Nanobody mutations at the surface of a DUF1850 protein

The site on this DUF1850 domain-containing protein poses a mixed chemical problem. Its strands and loops set greasy side chains beside charges and backbone groups, so a binder has to bury the grease while giving partners to the polar atoms it strips of water. Every structure and binding outcome here is computed rather than measured.

The target sequence is: MALEAAYRSGGGLSLCLASAGVVKTLSIAAFTLVWTHSVEKTDWQEDWRISPDGLELVQARVKGSGAGMEPPPDARLVDGWFQWQPRRAPMPELLLGNSGAAGEWRLCSDGNCRTLSEIFGHPIGVGVIKMSACELR

The starting nanobody, numbered sequentially along its chain, is our first lead: QWQLVESGGGLVQAGGSLRLSCTASGFTFSGSHMGWYRQTAGNEREWVAFILDGGRTVYADSVKGRFTISRDNAKNTVYLQMNSLKPEDTAVYYCAASGPGRPGLDHWGQGTPVTVSS

Would L52T with V58L loosen the binder's hold? Probably not; predicted binding stays about the same. In CDR2, Thr52 only grazes target Ser99, where leucine rested, while Leu58 leans on target Val126, which valine hardly reached. Loss and gain may cancel, and neither mutation is kept.

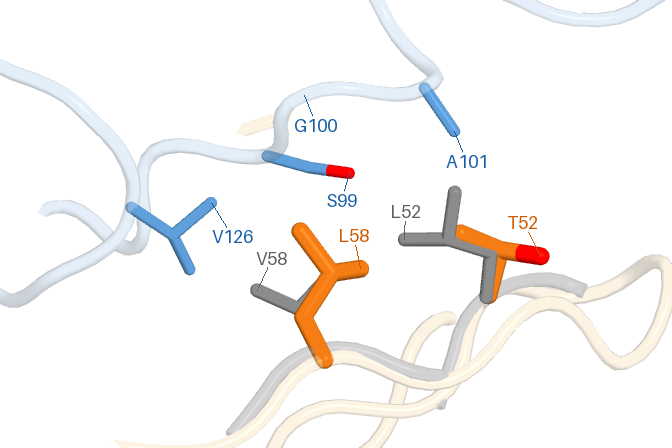
L52T and V58L near target Ser99 and Val126, with the old binder laid onto the new pose, old side chains gray, new ones orange and target residues blue. Each close-up shows one of several predicted models, with close polar atoms joined by dashes; the text counts only contacts that most of the models share.

How does L52Y compare with the current lead? Its predicted affinity falls short. The variant has no reliable bound structure, so we can only infer that a rigid ring is awkward where leucine meets target Ser99.

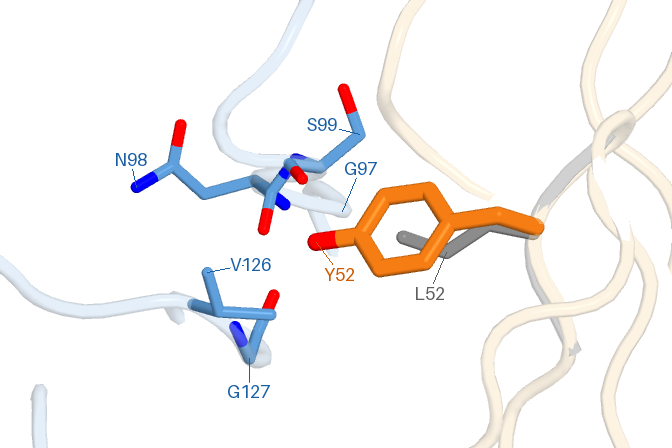
L52Y laid onto the earlier pose, near target Ser99 and Val126.

Does P103F enhance binding? No, it is predicted to reduce it. Pro103 in CDR3 nestles against target Trp35 and Trp105 and forms a backbone hydrogen bond with target Gly97. The variant's placement is uncertain, but phenylalanine may lack the compact shape this spot needs.

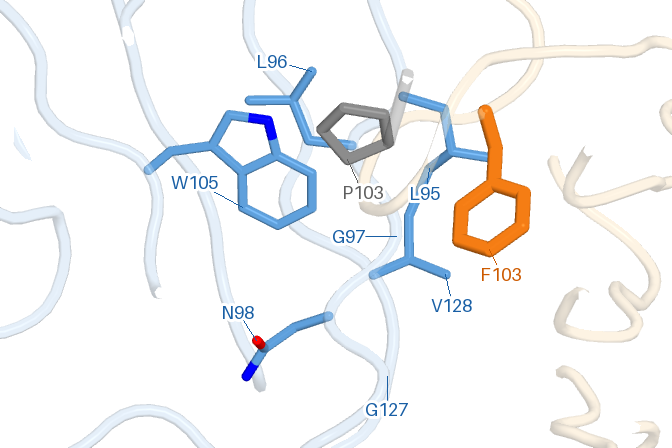
P103F laid onto the earlier pose, near target Gly97 and Trp105.

Is V58G with G104I beneficial, detrimental or neutral? Beneficial, by prediction, and the pair enters the current lead. Binder position 58 gives up its faint contacts. In CDR3, Gly104 only skimmed the surface, whereas Ile104 reaches target Leu33, Trp48, Leu94 and Leu96. Covering that hydrophobic patch plausibly helps, though neither mutation is tested alone.

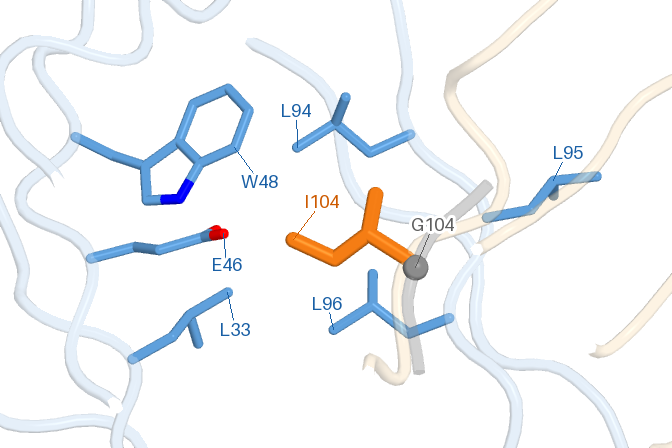
G104I with target Leu33, Trp48, Leu94 and Leu96.

Where does F50E with P103L belong: stronger binder, weaker binder or no change? A far weaker binder is predicted, with no dependable structure. Glutamate puts a charge where Phe50 in CDR2 covered target Gly127 and Val128, and leucine replaces the proline beside the target's tryptophans. Either could be responsible.

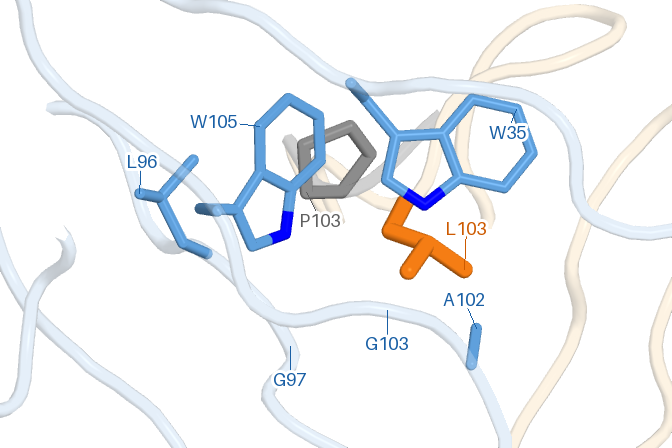
P103L with target Trp35, Gly97 and Trp105.

Would P103G with I104L compromise the hold? Yes, the predicted loss is large, and the bound geometry is unresolved. Glycine may slacken a loop that proline stiffened, while leucine keeps the grease of binder position 104 but changes its branching. We cannot separate the two effects.

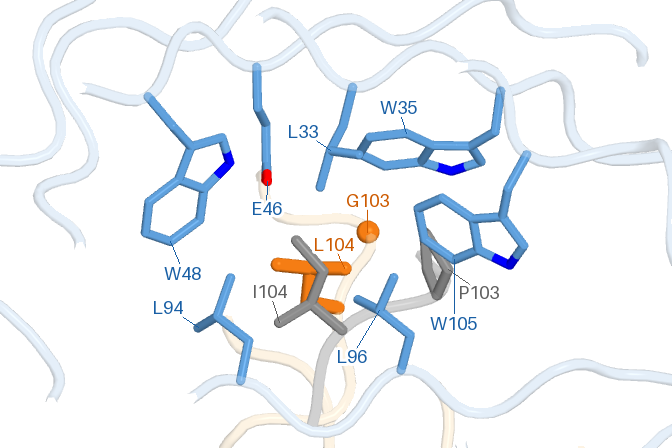
P103G and I104L with target Trp35, Trp48 and Leu96.

How does F50I measure up against the current lead? It far outperforms it in predicted affinity and takes its place. Ile50 covers target Gly127 and Val128 just as phenylalanine did. Around it, binder Trp47, Leu52 and Pro103 gain contacts with target Gly127, Val126 and Leu96, respectively, although binder Ile104 leaves target Leu94. The smaller hydrophobe seems to let its neighbours settle closer.

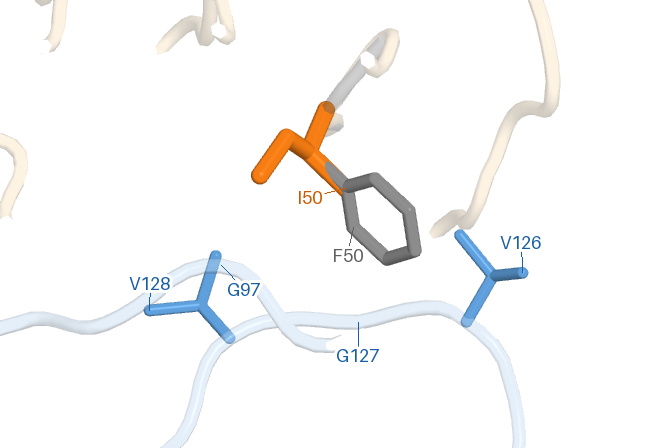
F50I near target Gly127 and Val128, with the old binder laid onto the new pose.

Does L52S improve binding? No, modelled binding weakens. Serine still meets target Ser99 but loses leucine's contact with target Val126, probably leaving that nonpolar side chain less covered.

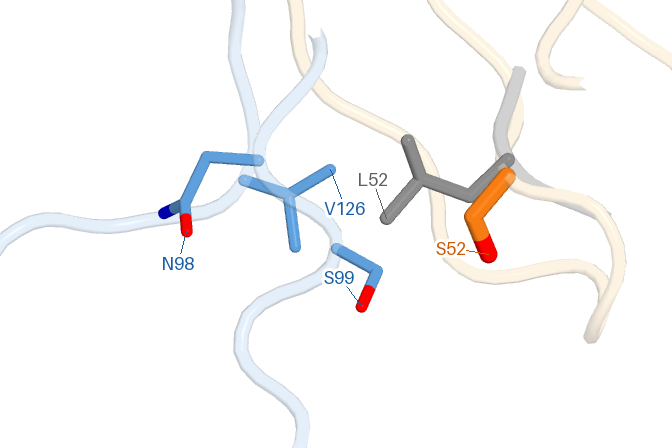
L52S with target Ser99 and Val126.

Should we call R56K beneficial, detrimental or neutral? Neutral, as computed, so arginine stays. Lysine keeps this CDR2 position against target Val126 but drops the hydrogen bond to the backbone of target Ser99, suggesting that the bond adds little.

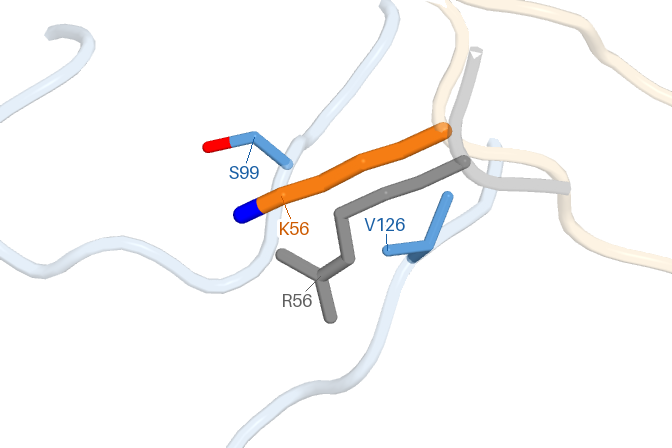
R56K with target Ser99 and Val126.

Does P100L with L105F give a stronger binder, a weaker one or no change? Essentially no change is predicted, and the current lead stands. In CDR3, Leu100 trades a backbone hydrogen bond to target His37 for packing against it. Phe105 preserves leucine's backbone bond to target Leu95 and its contacts with target Leu95 and Leu96, so the ring apparently offers little extra.

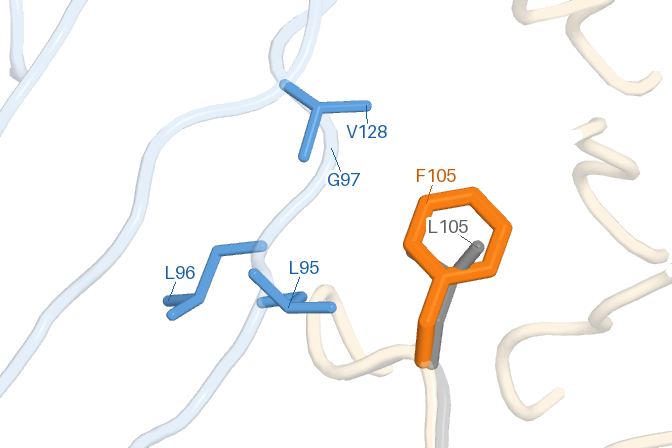
L105F with target Leu95 and Leu96.

Would L52M weaken the grip? Unlikely; it is expected to stay about the same, and leucine remains. Methionine retains target Ser99 and Val126 and adds target Gly97 and Asn98. A flexible hydrophobe seems an adequate substitute, but touching more residues need not help.

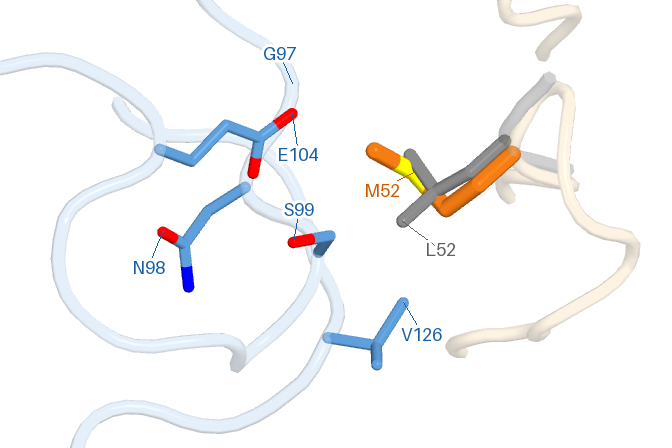
L52M with target Gly97, Asn98, Ser99 and Val126.

How does G101L with L105V compare in affinity? It closely matches the current lead in prediction and is set aside. Leu101 in CDR3 keeps its backbone bond to target Trp35 and adds packing against target His37 and Met69. Val105 keeps its backbone bond to target Leu95 but loses target Leu96, perhaps offsetting that gain.

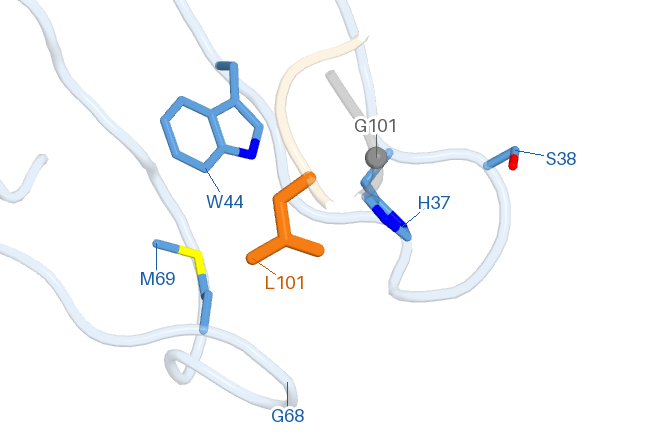
G101L with target His37 and Met69.

Does G31V with L52S enhance binding? No, predicted binding falls. Val31 in CDR1 presses against target His37 and Val39, where glycine made little contact. However, Ser52 loses target Val126 and scarcely reaches target Ser99, and binder Pro100 loses its bond to target His37. Since L52S alone also fares worse, it is the likelier cause.

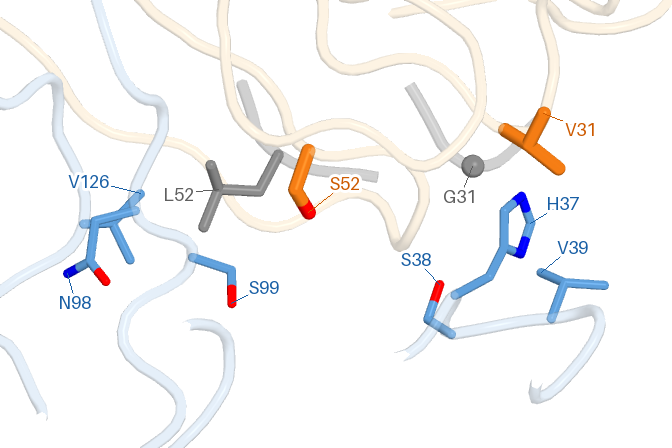
G31V and L52S with target His37, Val39, Ser99 and Val126.

Which word fits T57D with G101A: beneficial, detrimental or neutral? The prediction is beneficial, and both join the current lead. Asp57 in CDR2, like threonine, only brushes target Val126. Ala101 keeps the backbone bond to target Trp35 and gains contact with target Trp44 and Met69. Its methyl group may fill a small gap, but the mutations come together, and packing also shifts elsewhere, with binder Leu105 moving from target Leu95 and Leu96 to Val128.

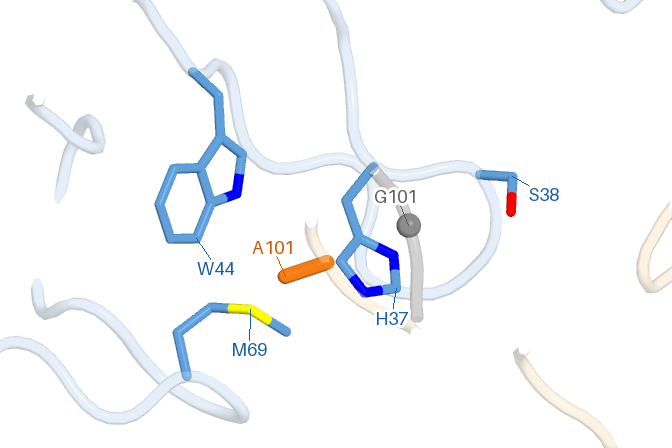
G101A with target Trp44 and Met69.

How should we sort I50T with A101T: stronger, weaker or unchanged? Far weaker, by prediction, and without a trustworthy pose. Both mutations introduce a hydroxyl where a nonpolar group met the target, at Val126 to Val128 and at Trp44 and Met69. Burying either without a partner could be costly.

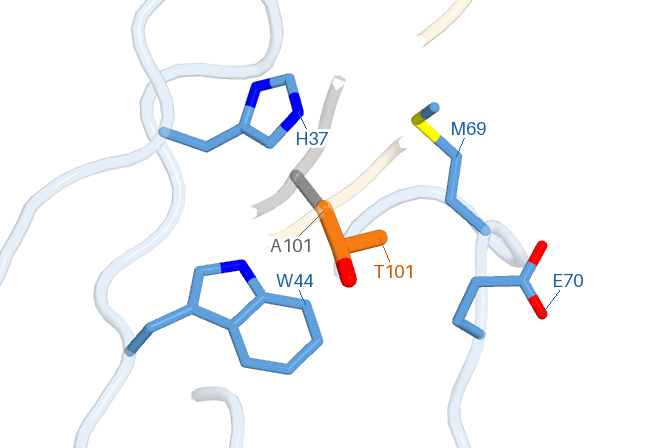
A101T with target Trp44 and Met69.

Would H33Q with I104W compromise the hold? Yes, it is predicted to weaken greatly. Gln33 in CDR1 hydrogen-bonds to the backbone of target Gly97, where histidine rested. Trp104 keeps target Leu96, loses target Trp105 and spreads over residues including target Glu46, Trp48 and Arg88. These plentiful contacts do not explain the loss, though the bulky ring may disturb the loop: binder Ala101 and Arg102 lose their packing against target Met69 and Trp35, respectively.

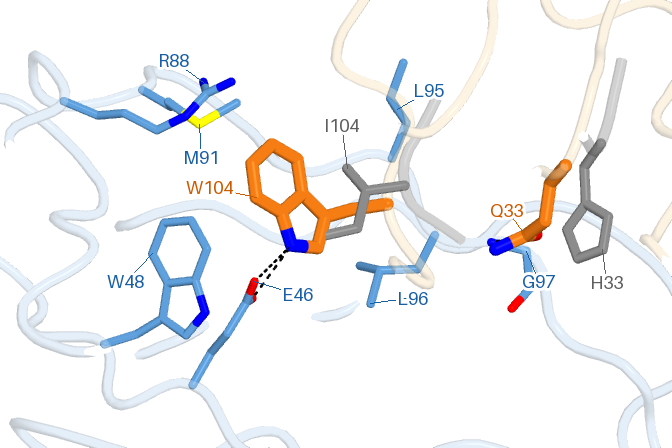
H33Q and I104W with target Glu46, Trp48, Arg88 and Gly97.

The best design overall carries F50I, T57D, V58G, G101A and G104I. Its interface is confidently modelled, and it is predicted to bind far better than the start.

Its sequence is: QWQLVESGGGLVQAGGSLRLSCTASGFTFSGSHMGWYRQTAGNEREWVAIILDGGRDGYADSVKGRFTISRDNAKNTVYLQMNSLKPEDTAVYYCAASGPARPILDHWGQGTPVTVSS

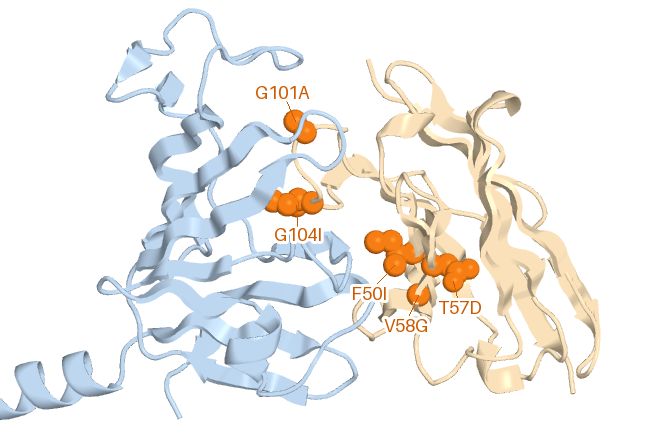
The final complex, with the target pale blue, the binder pale orange and side chains that differ from the start as orange spheres.

What, then, does this target want? The predictions favor a CDR3 whose backbone, at positions 100, 101, 103 and 105, hydrogen-bonds to target His37, Trp35, Gly97 and Leu95. They favor proline at 103, against the target's tryptophans, and the best design pairs it with small Ala101 and aliphatic Ile104. Binder positions 100 and 105 appear to tolerate other hydrophobes.

In CDR2, the predictions favor isoleucine at 50 and leucine or methionine at 52, together covering target Val126 to Val128, with arginine or lysine at 56. Modelled salt bridges, untested by mutation, join binder Glu44, Arg45, Arg102 and Asp106 to target Lys130, Glu93, Glu46 and Arg88.

The predictions discourage replacing the binder's Pro103 or putting serine or tyrosine at 52. Less certainly, because the evidence comes from paired mutations, they also discourage polar residues at 50, threonine at 101 and tryptophan at 104.